# Mutating a nanobody against an Anaerolineae thioredoxin family protein

The target was a thioredoxin family protein from an Anaerolineae bacterium, possibly a single domain of it.

Target sequence: MRIKVFGVGCAACRRMVADVQRILEKNGWTHLEVEYIQDVERIMEYHVMSTPALVIDDQVVMVGYRGPSKIEQAIRDSLQNLS

Starting nanobody, numbered sequentially rather than by an antibody scheme: QVQLVESGGGLVQAGGSLRLSCAVSGRTSGNYLAGWFRQAPGKEREFVAGILVAKDKTYVADSAKGRFTISRDNAKNSVYLQMDSLKPEDTALYYCAAALLRKSDGGYYEIDTMYWGQGTQVTVSS

Co-folded model of the target and the binder:
Amino acid sequence: MRIKVFGVGCAACRRMVADVQRILEKNGWTHLEVEYIQDVERIMEYHVMSTPALVIDDQVVMVGYRGPSKIEQAIRDSLQNLS
Amino acid sequence: QVQLVESGGGLVQAGGSLRLSCAVSGRTSGNYLAGWFRQAPGKEREFVAGILVAKDKTYVADSAKGRFTISRDNAKNSVYLQMDSLKPEDTALYYCAAALLRKSDGGYYEIDTMYWGQGTQVTVSS
């Protein structure tokens, strides 16, 4: 499972990255990492310019910062679909 | 500083065409991403089309693909959105946007600063 945050260096973008990292540590998911993507060509290939965006396994699962509870739920939903 | 001035909006019947223009001033050199967003009443602003100026690489949202074409005139520092086969659902306030890019330590370009125009109204009647 690969977790990416697409961002443009904004405060909300950095907050989403921090929330993901904290959620991974809190739940003992230390084998997962978050990649912060600012490369404009990579972001534009997903046709997304509403940042931040949360992408899991190449699927956009959240657009805009919606708080840590919704971020955690998106990660949990993705983990349930892996096995 | 970068300033963006949109023009070309108006009222048009369904099936018609409009060409939006965005004059970019204050730019002295370099690579940037220019594009168009739109916002209909009660909806969030959405991406329509963009162009990465140094490479002339274009991006068009699925809702506009095949109907809208983005282009630029380097000599006039202008970006255009040609809108064909217009539909009532295309009615929105259209914003020009420009993103100044910086080269990262990793050798790619990332958005440094975004600038927005005032918007120009496009209304498509049935």

All structures and effects on binding described here were computed with a model, and none was measured.

## Step 1: I111M and M114I

The paired CDR3 mutations I111M and M114I were computed to be favorable. The starting nanobody had no reliable placement on the target, whereas the variant settled with M111 against target V40, I43 and M49, and with I114 just grazing target M49. A flexible methionine plausibly suited this hydrophobic patch, although the two mutations could not be credited separately. Both were carried forward, and this variant became the parent.

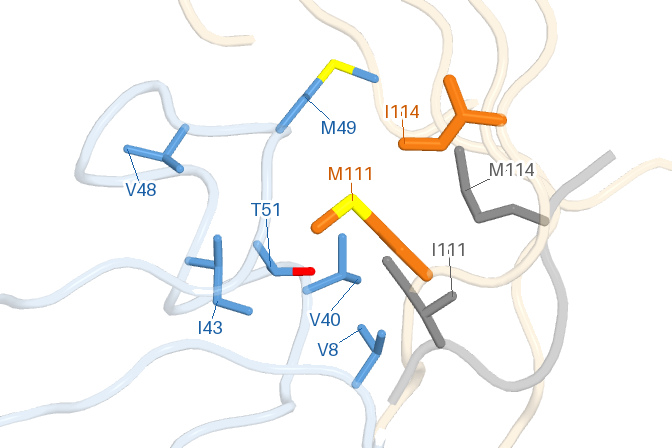
I111M and M114I are shown near target V40, I43, M49 and T51, with old side chains in gray, new ones in orange and target residues in blue. Only one of the repeated predictions is pictured each time, with dashes for its possible hydrogen bonds; the discussion ignores those that don't recur across predictions.

## Step 2: A54P

With A54P in CDR2, predicted binding was essentially unchanged. Neither alanine nor proline made a persistent contact with the target, and the loop apparently accepted proline's restricted backbone without benefiting from it. The parent was kept.

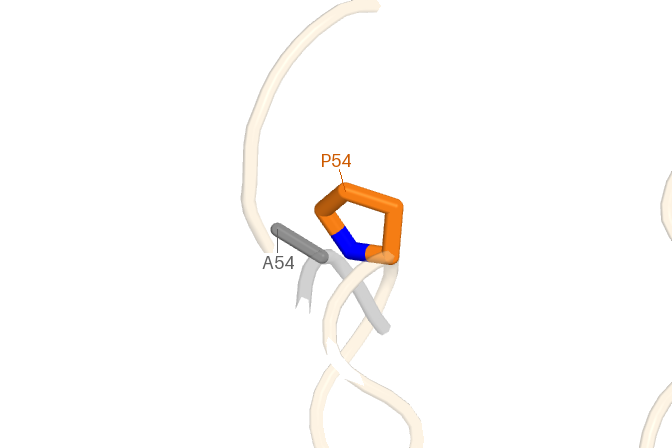
A54P is shown with no target residue near enough to be drawn.

## Step 3: Y59F and L101I

Combining Y59F in CDR2 with L101I in CDR3 gave a design that was inferior by the score. In the parent, Y59 lay against target M44 and E45, and L101 against target V40. The variant could no longer be docked with confidence. Either removing the tyrosine hydroxyl or moving the leucine's branch closer to the backbone might have been responsible, and neither mutation was retained.

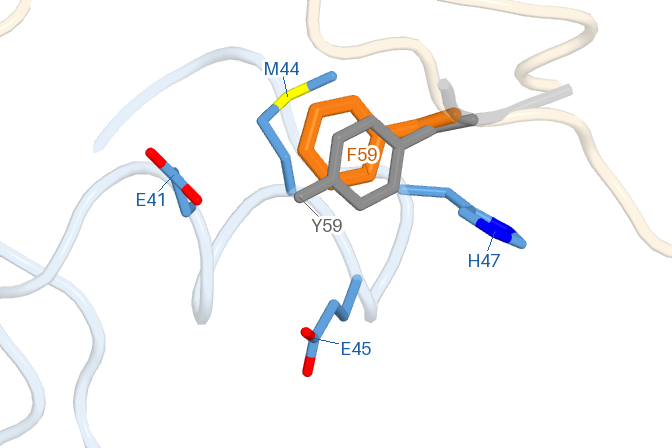
Y59F is shown beside target E41, M44, E45 and H47.

## Step 4: L52K

Predicted binding was much weaker after L52K in CDR2. The leucine had rested on target V40 and E41, and with lysine the complex lost its defined arrangement. A positive charge near a glutamate can look attractive, but this position probably needed a nonpolar surface to cover the valine and the aliphatic part of the glutamate. Leucine stayed.

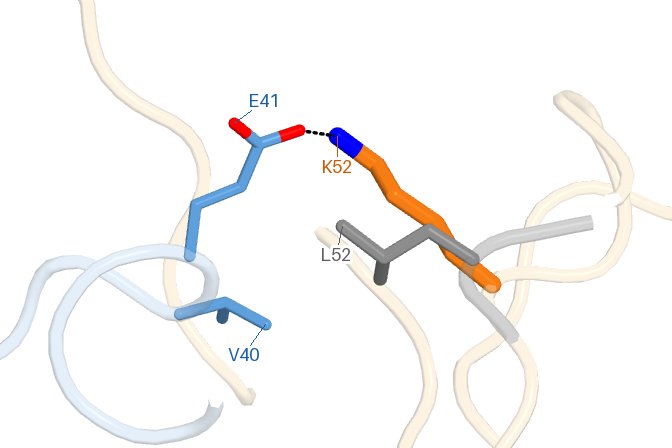
L52K is shown next to target V40 and E41.

## Step 5: L33G

The CDR1 mutation L33G was computed to be unfavorable. L33 had contacted target M44 and M49, while glycine only brushed M49. Binder L52 picked up a contact with target M44, but binder F47 lost its own, and binder Y108 left target Q38. Removing the side chain likely left the two methionines poorly covered, and the parent was retained.

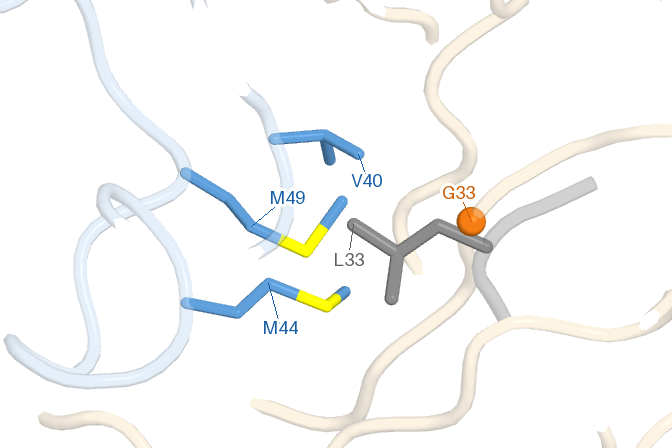
L33G is shown with target V40, M44 and M49.

## Step 6: L52Y

The L52Y variant was expected to be a weaker binder than the parent. Leucine's contacts with target V40 and E41 again gave way to an uncertain placement. Tyrosine cost less than lysine had, perhaps because its ring is largely nonpolar, but the two results together suggested a preference for a compact aliphatic side chain here. The mutation was dropped.

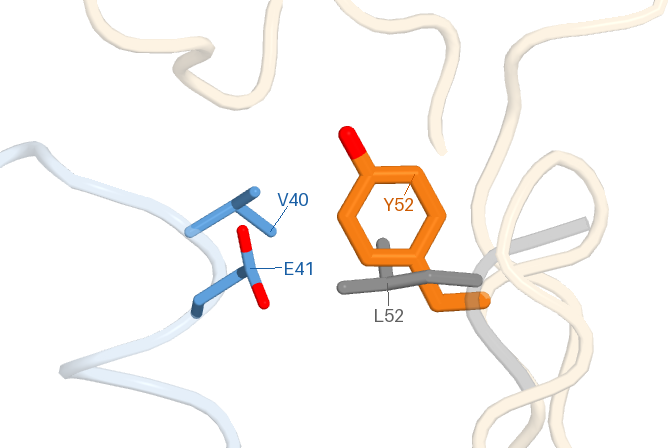
L52Y is shown alongside target V40 and E41.

## Step 7: L101F

L101F in CDR3 was strongly unfavorable in the calculation. Leucine had sat against target V40, and the phenylalanine variant found no dependable binding orientation. Since both residues are hydrophobic, size or shape was the likelier problem, with a rigid ring perhaps unable to fit where leucine had. L101 was kept.

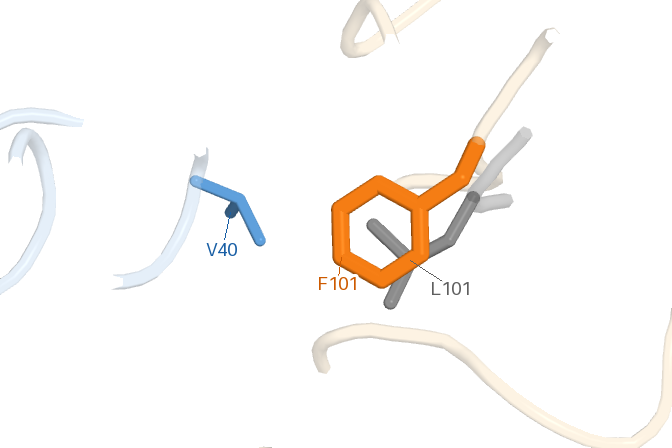
L101F is shown near target V40, with the variant superimposed on the parent's pose.

## Step 8: K55Y

Replacing K55 in CDR2 with tyrosine, K55Y, led to weaker predicted binding. The lysine had both leaned on target E41 and formed a salt bridge with it, whereas tyrosine made only glancing contact. The loss of the charge pair was the simplest explanation, and the parent stood.

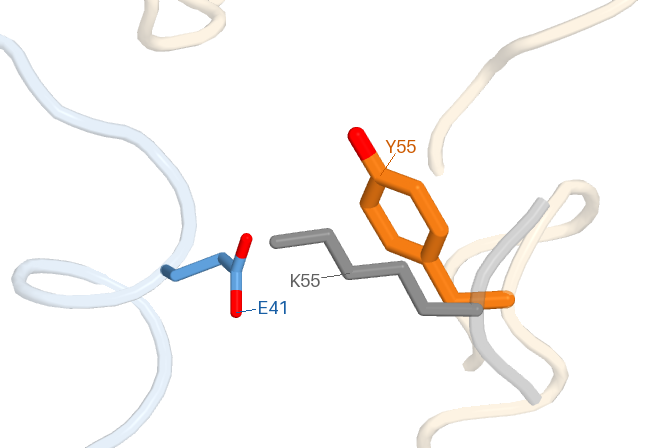
K55Y is shown beside target E41.

## Step 9: L33V

The L33V variant was superior to the parent by the score. Valine preserved leucine's contacts with target M44 and M49, and the differences appeared elsewhere. Binder E110 gained a hydrogen bond to the backbone of target G9, and binder I114 came to rest more fully on target M49. In exchange, binder F47 left target M44, binder Y108 left target D39, and the main-chain hydrogen bond between binder Y109 and target V40 disappeared.

Unlike glycine, valine still covered the methionines, and its shorter, beta-branched shape may have let the surrounding loops seat better. This variant became the parent.

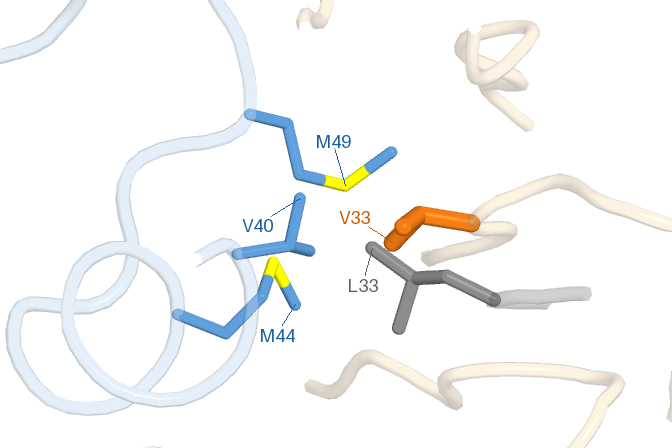
L33V is shown with target V40, M44 and M49.

## Step 10: G50L and Y59K

Together, G50L and Y59K in CDR2 produced a design expected to be a far weaker binder. G50 had only skimmed target M44, while Y59 had covered target M44 and E45. With both replaced, no convincing complex emerged. Leucine may have crowded a space that glycine left open, or lysine may have been a poor substitute for the ring despite the nearby glutamate. The step could not distinguish these possibilities, and both mutations were discarded.

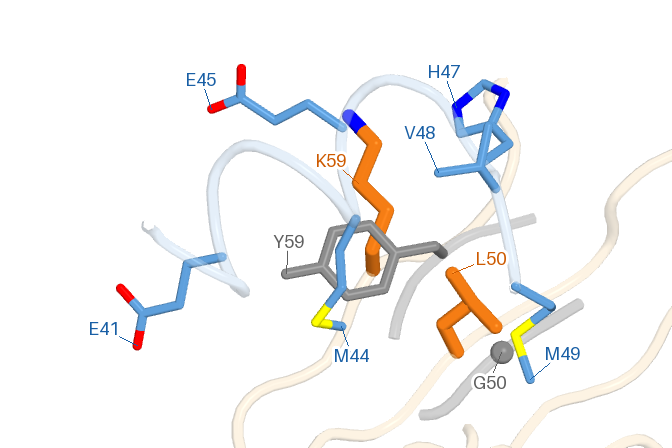
G50L and Y59K are shown near target E41, M44, E45, H47 and M49.

## Step 11: A99S

Predicted binding was stronger with A99S in CDR3. Alanine had made only marginal contact with target M49, but serine formed a hydrogen bond to that residue's backbone. Binder D112 also gained a contact with target C10, while binder K55 stopped packing against target E41 but kept its salt bridge. The hydroxyl probably helped by satisfying a main-chain polar group while adding very little bulk. A99S was carried into the new parent.

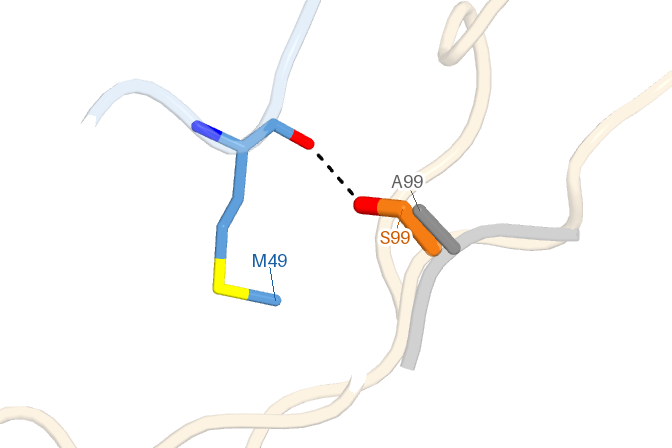
A99S is shown next to target M49.

## Step 12: G35V

G35V in CDR1 was markedly inferior by the score. Locally there was more contact, since glycine had scarcely reached target M49 and valine pressed against both M44 and M49. Binder V33 and L52 also gained contacts with target V40, as did binder F47 with target M44.

However, the hydrogen bonds from binder S99 and E110 to the backbones of target M49 and V8, respectively, were lost, along with the packing of binder K57 on target E41. The added bulk seemed to displace the target enough to break interactions worth more than the new packing. Glycine was retained.

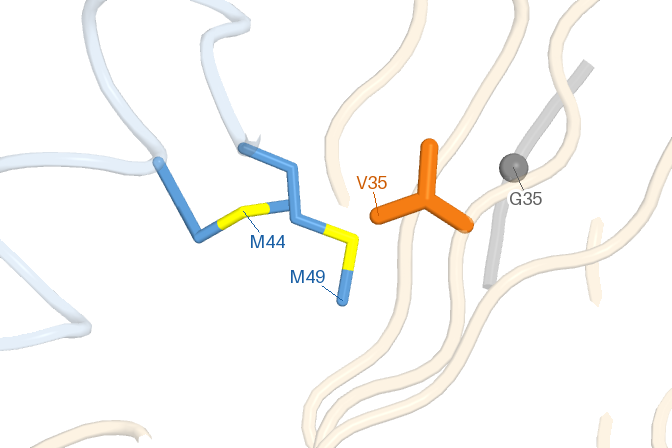
G35V is shown beside target M44 and M49.

## Step 13: V33I

V33I was computed to be roughly neutral. Isoleucine kept valine's contacts with target M44 and M49 and also reached target V40. Binder S99 gained packing on target M49, and binder M111 on target S50. These additions did not explain the flat outcome, though the position evidently accepted either beta-branched hydrophobic residue. The parent kept valine.

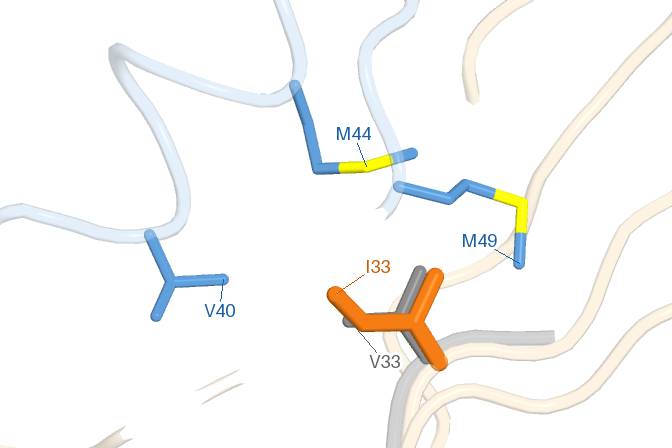
V33I is shown with target V40, M44 and M49.

## Step 14: K55G and I114V

The pair K55G in CDR2 and I114V in CDR3 weakened predicted binding. Glycine abolished the salt bridge to target E41 and offered no lasting contact in its place. V114 lay against target S50 rather than M49, and binder M111 lost its packing on target T51. The missing charge pair echoed K55Y, but the shorter side chain at 114 could also have contributed. Neither mutation was carried forward.

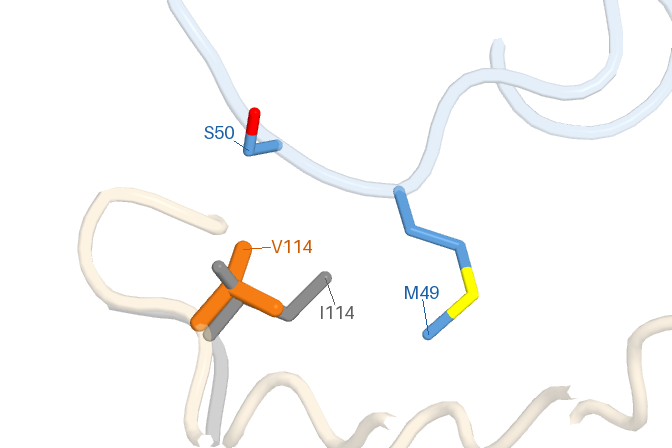
I114V is shown near target M49 and S50.

## Step 15: A54P

Introduced into a parent that now carried V33 and S99, A54P again made no appreciable difference to the score. Position 54 stayed clear of the target with either residue. Binder F47 and M111 gained contacts with target M44, and binder K55 regained its packing on target E41, while binder D112 lost target C10. These rearrangements brought no net advantage, so alanine remained.

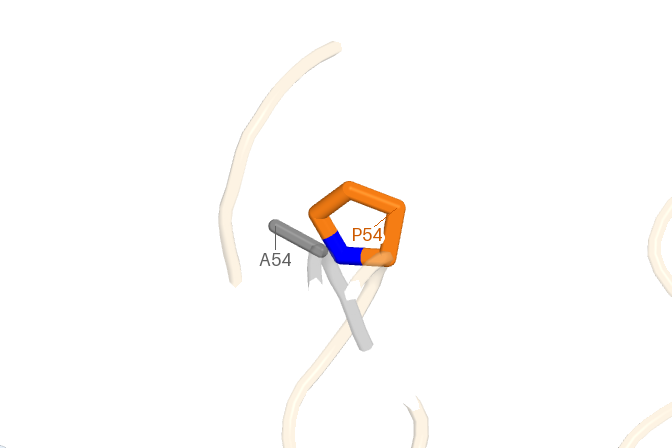
A54P is shown without target residues, as none lies close enough to be drawn.

## Step 16: G35R and A98L

G35R in CDR1 combined with A98L in CDR3 was computed to be highly unfavorable. Both original residues had lightly touched target M49. In the variant the nanobody shifted on the target, leaving R35 against target M44 and L98 without a consistent partner. Binder V33, F47 and Y108 gained contacts with target V40, M44 and D39, respectively.

As with G35V, the S99 and E110 hydrogen bonds to the backbones of target M49 and V8 were lost, as was K57's packing on target E41. That repetition pointed to crowding at position 35, although a contribution from A98L could not be excluded. The parent was kept.

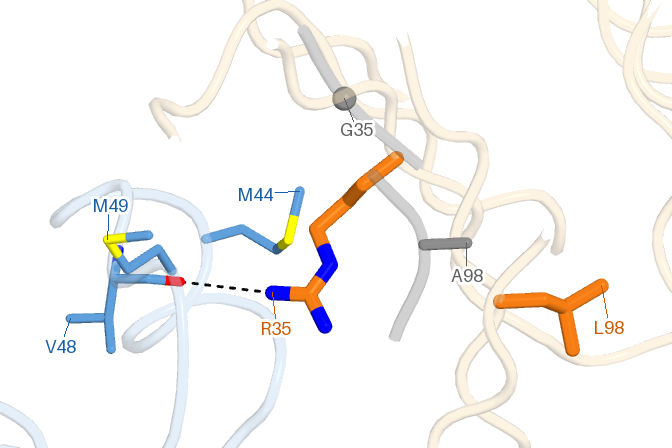
G35R and A98L are shown with target M44, V48 and M49.

## The resulting design

The best design was the parent established in step 11, carrying L33V, A99S, I111M and M114I. It was expected to be a much stronger binder than the starting nanobody, although confidence in its modelled interface was only moderate.

Final sequence: QVQLVESGGGLVQAGGSLRLSCAVSGRTSGNYVAGWFRQAPGKEREFVAGILVAKDKTYVADSAKGRFTISRDNAKNSVYLQMDSLKPEDTALYYCAASLLRKSDGGYYEMDTIYWGQGTQVTVSS

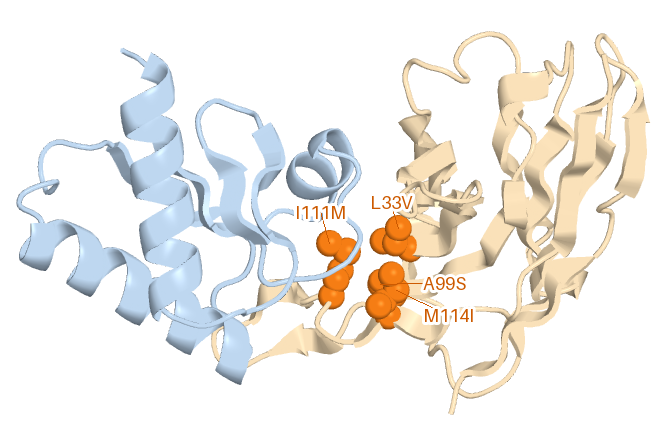
The whole final complex is shown with the target in pale blue, the nanobody in pale orange and the side chains that differ from the start as orange spheres.

## What the predictions favored for this target

The predictions favored closely fitted nonpolar side chains over target V40, I43, M44 and M49. Target M49 was central, contacted by binder V33, F37, M111 and I114. Binder position 33 did best with valine or isoleucine, and leucine was preferred to the replacements tried at 52 and 101. M111 and I114 were supported as a pair. Y59 covered target M44 and E45, but was never varied alone.

Polar groups were favored where they had a definite partner. Binder K55 and K57 formed salt bridges with target E41, and a small hydroxyl at binder 99 reached the backbone of target M49. Binder E110 hydrogen-bonded to the backbones of target V8 and G9, and the main chain of binder M111 paired with target T51. Of these polar interactions, only those at 55 and 99 were probed by single mutations.

The predictions argued against adding bulk at binder G35, stripping the side chain from 33, placing lysine at 52 or an aromatic ring at 52 or 101, and giving up the charge at 55. Proline at 54 was tolerated without benefit. Extra hydrophobic contact was not enough in itself, and the designs that gained it while losing hydrogen bonds to the backbones of target V8 and M49 had much weaker predicted binding.